Minibinder design against TsaE

An isoleucine on a helix of TsaE, a tRNA threonylcarbamoyladenosine biosynthesis protein from Flavobacteriales, sat at the heart of this binding site. Around it lay other hydrophobic residues from that helix and the N-terminal strand, with an asparagine and an aspartate in a loop at one end. The structures and binding effects described here are a model's estimates, and none was measured.

Target sequence: MVIEYSLNDLDIIAQTILSVITHKVIIFNGDMGTGKTTLIKALVKQLGSKDDVSSPTFSLVNTYETSNWDIYHFDLYRLNSIEEAYDFGIEDYFISDNWLFIEWPEIIKELLPNDYHIISLETLGVEKRQLTLK

Starting binder, 79 residues: DIMRTILRILARAMRILLIIMQRIRRRERRYRRHHGHHHHGHGYEEEVEEVLEAIRENREAIALLRLEIQIRIKREQQQ

Structure prediction before any mutation:
């Protein structure tokens, strides 16, 4: 599914994404500044969390709460090896039946479950983006 | 709006069909594990996968139409 959108419409885009996906594990591809964290913020809000969303730059993972699930937000940009992912127990998160939103997923691709979604973002203009959902 | 109501009903119907077909696929996979795929099976695997693909395509089409309508309404309210 391919969507062109304005950053002003993120709440509607997040609702649309959640209406079609069938897995809680989502990886996010896109260059810095394409709006991955901003989209994750809209998704977290749409799922019913009131927590503030920011990139987990130094902690590697942030947890946001809803009444039904936890939402784990990973930013793996600073990860140097797959062994570091094992060290913080990323595999336990995959089996938890909670939401996982993963930025910069390349180093852990071999650890991903069989079933997950891919969101790829591209910049089309100052406030315009293209989203591909697989 | 009549179109928004129709699309909401269709989205709910397609979600129900998705759940049903995923349960059928899970039963087919469980049956195959217990009985093997040699000698016993006129399974419905190809038909089930074809229906699941059609459901996926329809759910995406409905979602895109609902998205377009929602954005147009938002733009009209912001004038």

The binder met the site with its second helix. Its Leu67 lay against the target's Ile3, Ile12, Ile13 and Thr16, with Glu60, Leu64 and Gln70 making contact on either side. Toward the ends of the interface, the binder's Arg59 and Lys74 formed hydrogen bonds to the target backbone. All mutations were in the binder, and each variant was built on and compared with the baseline, the best design up to that point.

The first variant combined Leu64 to Phe, Gln70 to Val and Arg75 to Lys, and predicted binding was sharply reduced. Leu64 had rested on the target's Met1 and Ile3, Gln70 had touched its Ile12, and Arg75 had only grazed its Asp9. The model could not place the variant reliably. A bulky ring at 64 or a short, branched side chain at 70 may have fitted poorly.

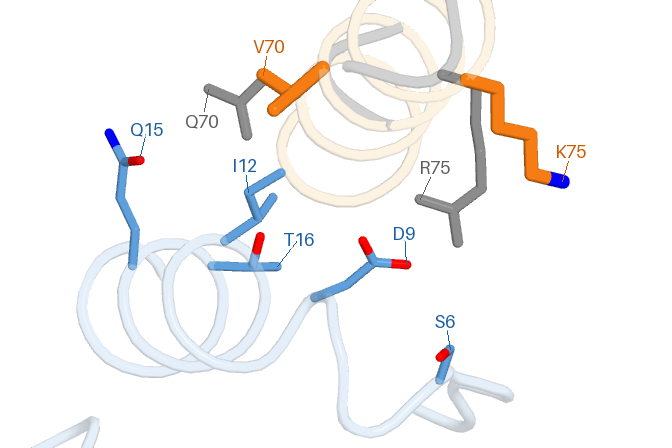
Gln70 to Val and Arg75 to Lys, overlaid on the baseline pose near the target's Asp9 and Ile12, with old side chains gray, new ones orange and target residues blue. Only one of the repeated predictions is pictured each time, with dashes for its possible hydrogen bonds; only those that persist from model to model count as bonds in the text.

With Gln22 to Asn, Leu67 to Phe, Lys74 to Gly and Arg75 to Glu, computed binding went far down, and no dependable pose emerged. Lys74 had formed a salt bridge with the target's Asp9, bonded to the backbone of Asn8 and leaned on Ile12. Glycine can supply none of this, and a glutamate at 75 might repel Asp9. The effect of Phe67 could not be separated from these changes.

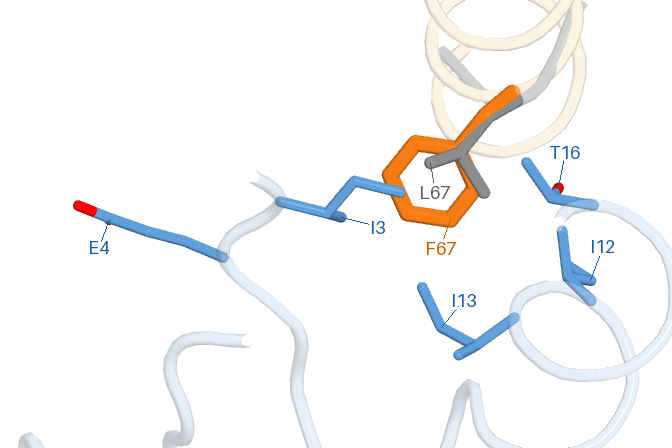
Leu67 to Phe, beside the target's Ile3, Ile12, Ile13 and Thr16.

Arg59 to Gln, Gln70 to Met and Lys74 to Ile also ranked far lower, leaving the pose uncertain. Arg59 had donated hydrogen bonds to the backbone of the target's Ser19 and Val20. Replacing it together with Lys74 plausibly loosened both ends of the interface.

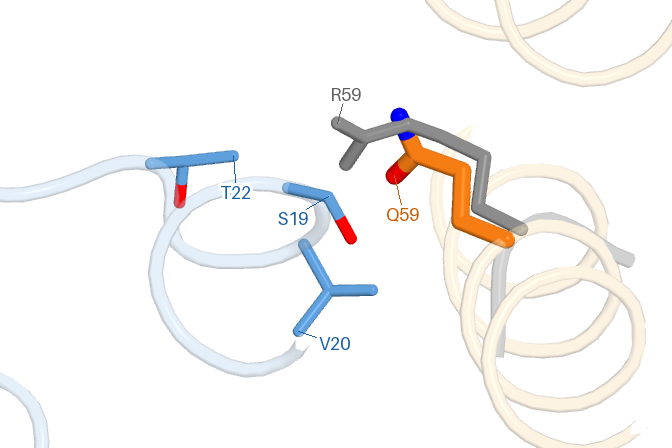
Arg59 to Gln, overlaid on the baseline pose near the target's Ser19, Val20 and Thr22.

For Arg59 to Leu, Leu67 to Ala and Arg75 to Met, predicted affinity was much lower, again without a trustworthy complex. Leucine's side chain cannot form hydrogen bonds, and alanine was probably too small to cover the target's cluster of Ile3, Ile12 and Ile13.

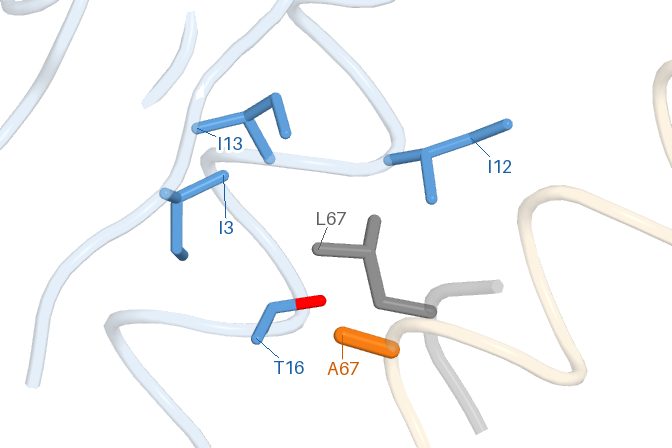
Leu67 to Ala, overlaid on the baseline pose near the target's Ile3, Ile12, Ile13 and Thr16.

The next variant carried Glu28 to Ala, Arg56 to Gln, Leu67 to Phe and Gln70 to Leu. Predicted binding was improved, and it became the baseline. Phe67 met the same target residues as leucine had, with a broader surface, and Leu70 gave the target's Ile12 a fully nonpolar partner. Gln56 bonded to the backbone of the target's Val20, where arginine had held no lasting contact, while position 28 stayed clear. The binder's Met14, Glu60 and Ile71 also gained contacts with the target's Ser19, Val20 and Asp9, respectively. No single mutation could be credited, but Phe67 alone evidently did not explain its earlier variant's poor showing.

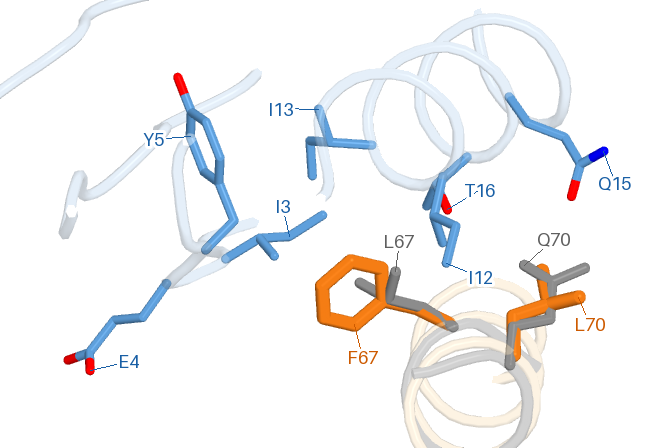
Leu67 to Phe and Gln70 to Leu, with the target's Ile3, Tyr5, Ile12, Ile13 and Thr16.

After Ala63 to Gln, Leu64 to Gln, Phe67 to His and Ile71 to Thr, computed binding went down steeply and the placement became unreliable. All four made the binding face more polar, probably a poor match for the target's Met1, Ile3, Ile12 and Ile13. Ala63 had sat just off the target's Thr16, Ser19 and Val20, so glutamine may also have lacked room.

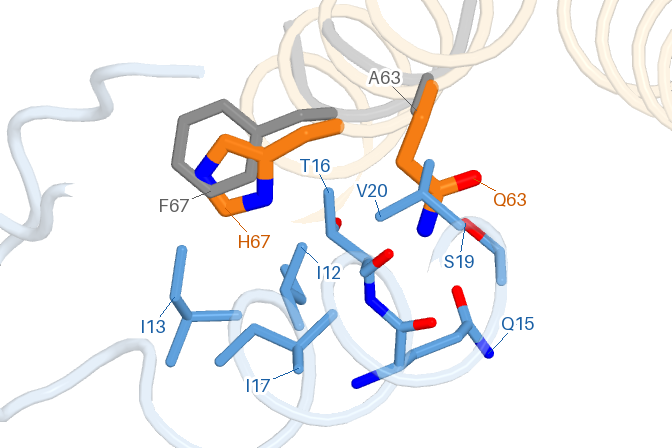
Phe67 to His and Ala63 to Gln, overlaid on the baseline pose near the target's Ile12, Ile13, Thr16 and Val20.

A variant with Leu18 to Val, Glu60 to Gln and Phe67 to Leu ranked lower. Leu67 kept the target's isoleucines but missed Thr16, Gln60 kept Met1 but missed Val20, and Val18 lost a faint touch on Thr22. The binder's Ile71 also left the target's Asp9. Leucine at 67 had reached Thr16 in the starting design, so the thinner packing may reflect the combination.

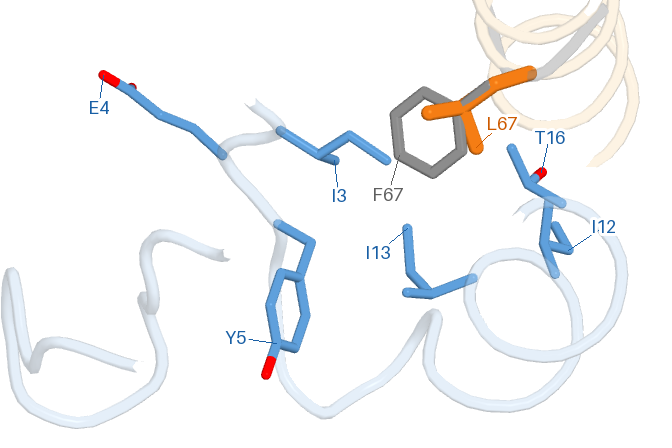
Phe67 to Leu, beside the target's Ile3, Ile12, Ile13 and Thr16.

Phe67 to Arg, Leu70 to Arg and Lys74 to Arg gave a far lower predicted affinity and no credible pose. Position 74 kept its charge, but the other two mutations put charged groups where nonpolar side chains had covered the target's Ile12. Burying them there would probably be costly.

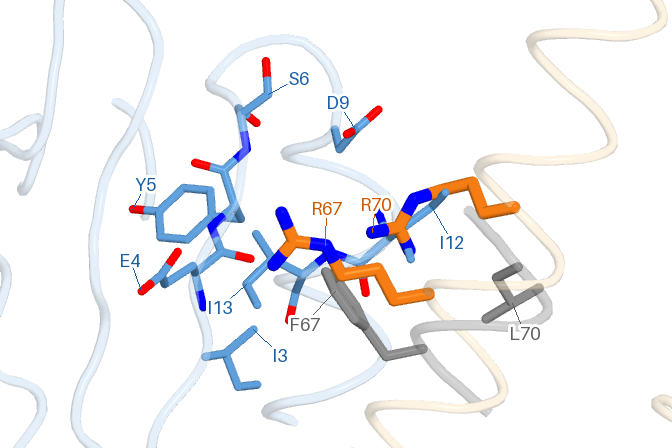
Phe67 to Arg and Leu70 to Arg, overlaid on the baseline pose near the target's Ile3, Asp9, Ile12 and Ile13.

With Asp1 to Asn, Ala11 to Gln and His39 to Arg, computed binding went up, and all three were carried forward. None of these binder positions held a contact with the target before or after, so the interface offered no explanation.

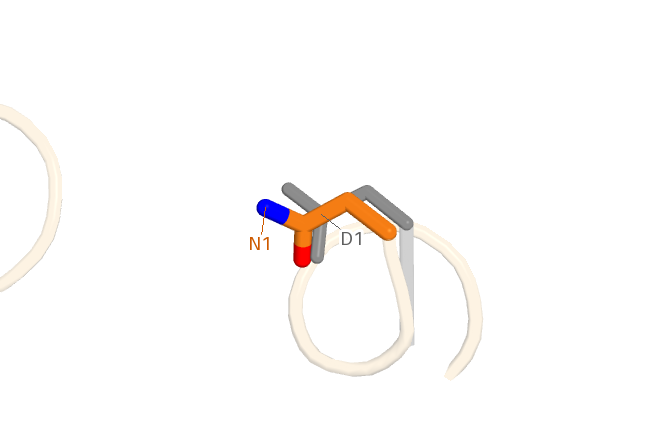
Asp1 to Asn, with no target residue close enough to draw.

Glu47 to Arg, Ile62 to Met and Ile69 to Leu ranked higher and became the new baseline. Although none engaged the target directly, the binder's Arg66 gained a hydrogen bond to the target's Gln15, while its Met14 eased away from the target's Ser19. Positions 62 and 69 lie about a helical turn to either side of Arg66 and may have influenced its placement.

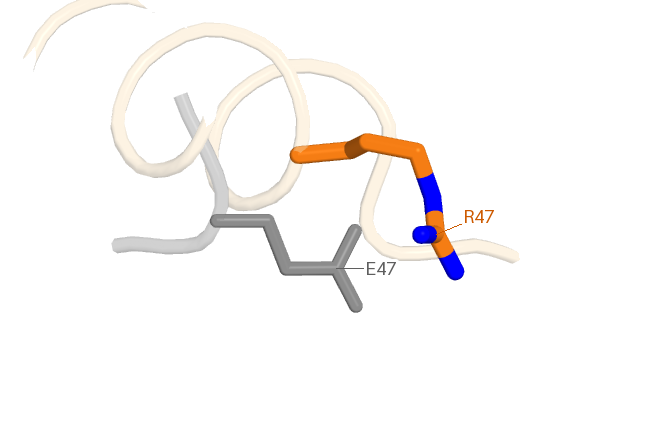
Glu47 to Arg, with no target residue in range.

Predicted binding was essentially unchanged by Arg30 to Glu, His37 to Asp and Gly41 to Thr, so the baseline stayed. These positions, in the binder's first helix and connecting loop, remained off the interface.

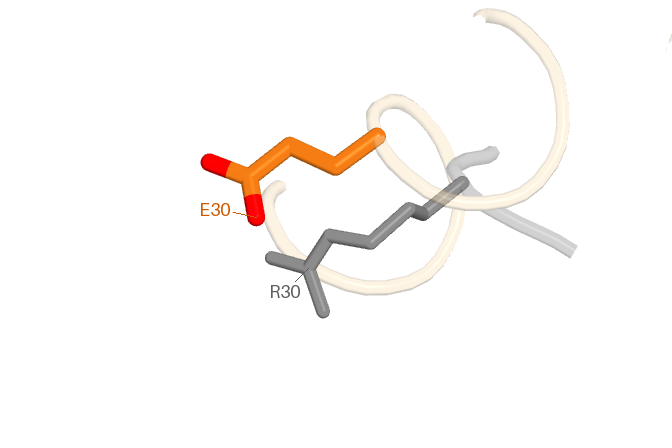
Arg30 to Glu, with no target residue nearby.

Leu70 to Gln, Ile71 to Tyr and Lys74 to Ser sent computed binding far down, with no well-supported pose. Leu70 and Ile71 had both covered the target's Ile12. Serine is uncharged and probably too short to replace lysine's bonds to the target's Asn8 and Asp9, and tyrosine may have crowded that loop.

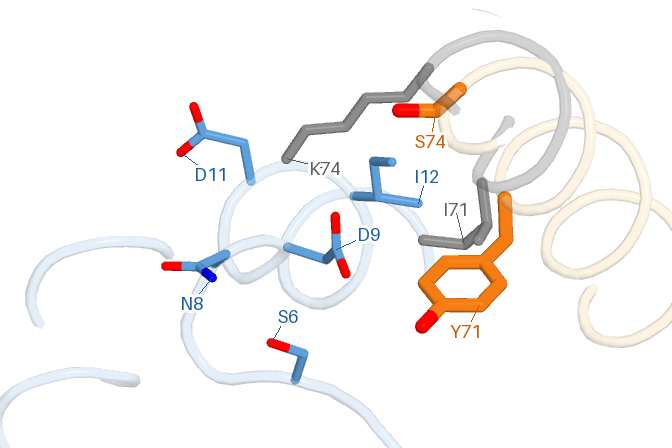
Lys74 to Ser and Ile71 to Tyr, near the target's Asn8, Asp9 and Ile12.

When Arg59 to Ile, Leu64 to Val, Leu70 to Asp and Arg75 to His were combined, predicted binding was greatly reduced. Val64 and Asp70 retained their target partners, though the latter set a charge against Ile12. Ile59 lost the backbone bonds and merely brushed the target's Val20, and His75 lacked a salt bridge that Arg75 had made with the target's Asp9 in this baseline. The binder's Glu60 and Arg66 also let go of the target's Val20 and Gln15, suggesting a widespread loosening.

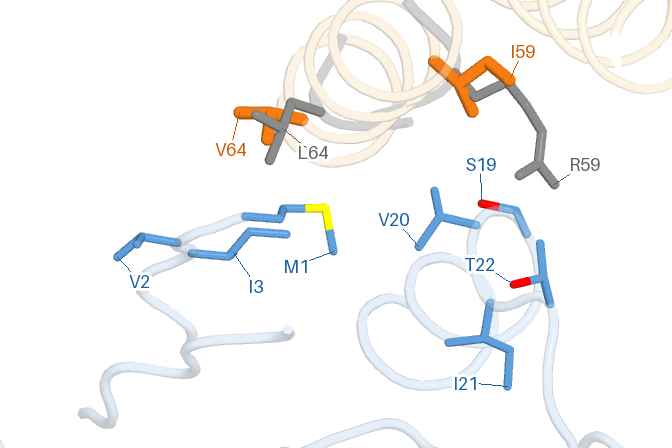
Leu64 to Val and Arg59 to Ile, with the target's Met1, Ile3, Ser19 and Val20.

For Arg8 to Ala, Arg12 to Ala and Glu46 to Arg, predicted affinity was higher, and this variant took over as the baseline. These binder positions had no lasting target contact in either design, which left the gain unexplained.

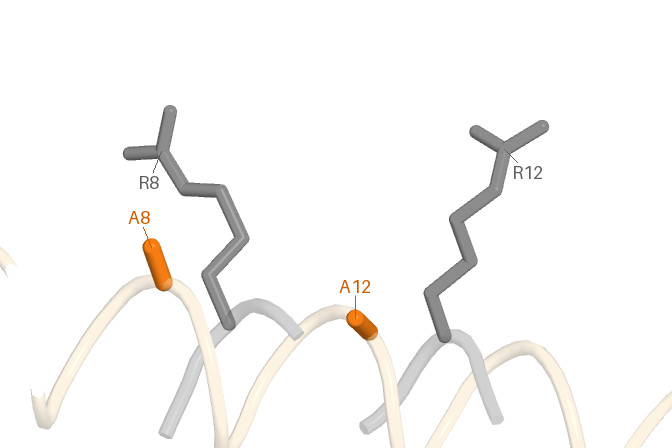
The binder's Arg8 to Ala and Arg12 to Ala, with no target residue within drawing distance.

Arg59 to Leu, Glu60 to Gln and Lys74 to Gln ranked far lower. Leu59 still rested on the target's Val20 but made no backbone bonds. Gln74 kept the target's Ile12 and hydrogen-bonded to Asp9, yet lost the salt bridge and the bond to Asn8. Gln60 again missed the target's Val20, and Phe67 slipped off its Thr16. The remaining packing apparently could not make up for these losses.

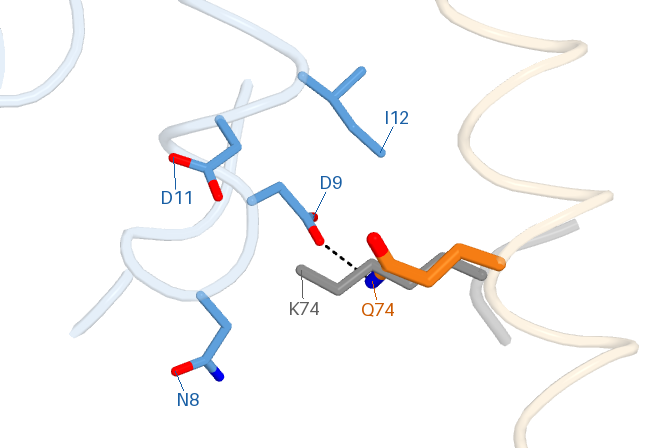
Lys74 to Gln, beside the target's Asn8, Asp9 and Ile12.

Met14 to Ile, Phe67 to Arg and Leu70 to Arg brought a large reduction in predicted binding, and the model could not settle on a pose. Met14 had only skimmed the target's Ser19. The arginine pair fared badly here even with Lys74 intact, strengthening the inference that the target's isoleucine cluster disfavors charge.

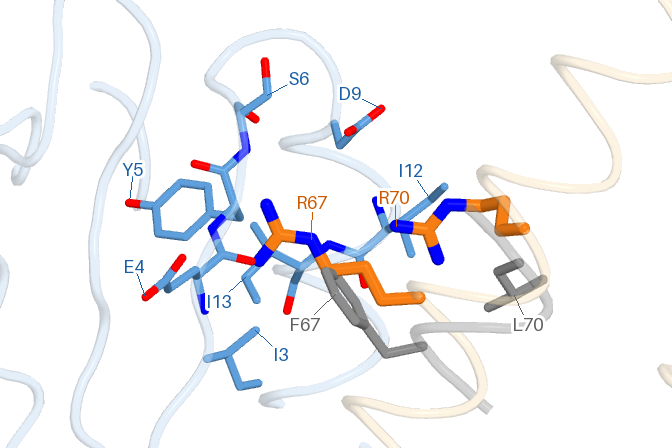
Phe67 to Arg and Leu70 to Arg, overlaid on the baseline pose by the target's Ile3, Tyr5, Ile12 and Ile13.

With His38 to Gly, Gly41 to Ser and Gly43 to Glu, computed binding held about level, and the baseline was retained. The binder's loop and the start of its second helix stayed clear of the target.

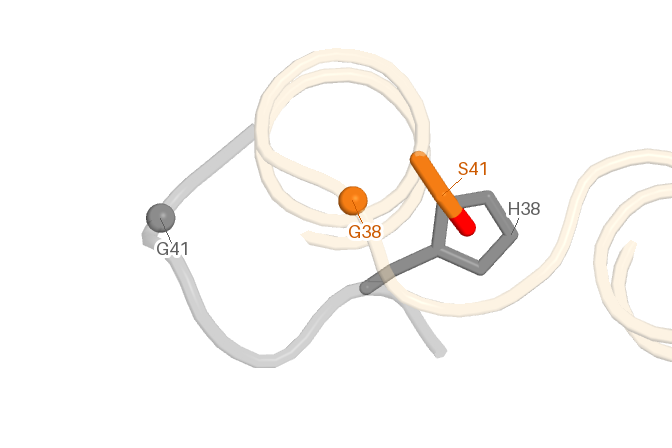
His38 to Gly and Gly41 to Ser, with the old binder overlaid on the new pose and no target residue nearby.

Predicted affinity was lower for Arg59 to Leu, Glu60 to Tyr and Arg66 to Asn. Tyr60 kept the target's Met1 and Val20 and reached Leu133, while Phe67 picked up the target's Tyr5. However, Leu59 and Gln56 lacked the earlier bonds to the target backbone, and the short Asn66 no longer reached its Gln15. The lost hydrogen bonds seem to have outweighed the added packing.

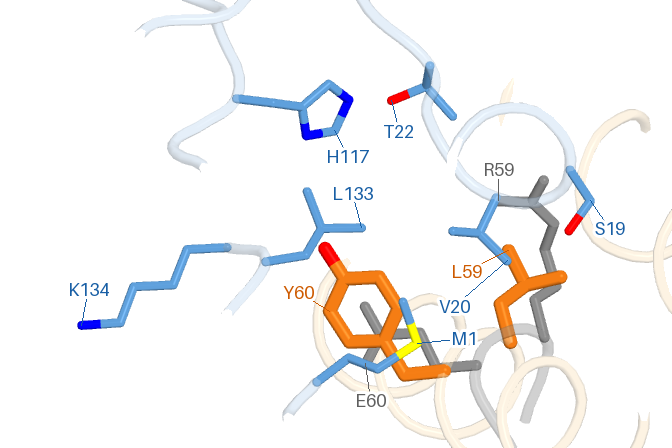
Glu60 to Tyr and Arg59 to Leu, with the target's Met1, Ser19, Val20 and Leu133.

The best design overall was the baseline established by Arg8 to Ala, Arg12 to Ala and Glu46 to Arg, which included all the mutations retained earlier. It ranked far higher than the start, and its interface was predicted with confidence.

Final sequence: NIMRTILAILQAAMRILLIIMQRIRRRARRYRRHHGHHRHGHGYERRVEEVLEAIQENREAMALLRFELLIRIKREQQQ

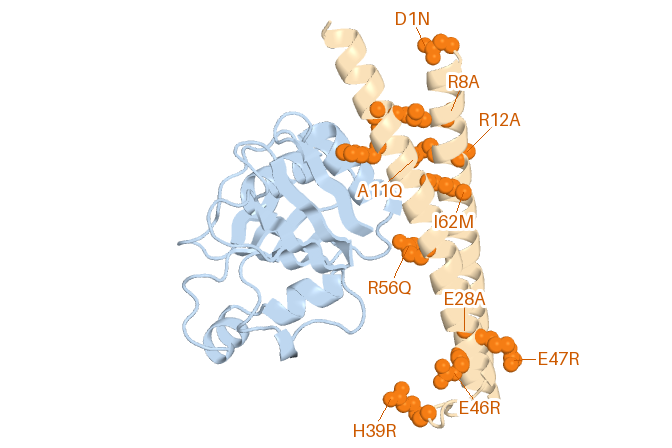
The final complex, with the target pale blue, the binder pale orange and side chains that differ from the start as orange spheres.

The predictions favored a hydrophobic center held between polar anchors, although mutations always came in groups and individual roles remain inferences. At the center, the binder's Phe67 covered the target's Ile3, Ile12, Ile13 and Thr16, with Leu64 on Met1 and Ile3, and Leu70 and Ile71 on Ile12. At one end, the target's Ser19 and Val20 backbone suited hydrogen-bond donors, supplied by Arg59 and Gln56, with Glu60 lying across the target's Met1 and Val20. At the other, the target's Asn8 and Asp9 suited the long, positive Lys74, and along the edge its Gln15 paired with Arg66. The predictions argued against a small or polar residue at 67, charge at 67 or 70, a broadly polar binding face, and replacing Arg59 or Lys74 with uncharged side chains.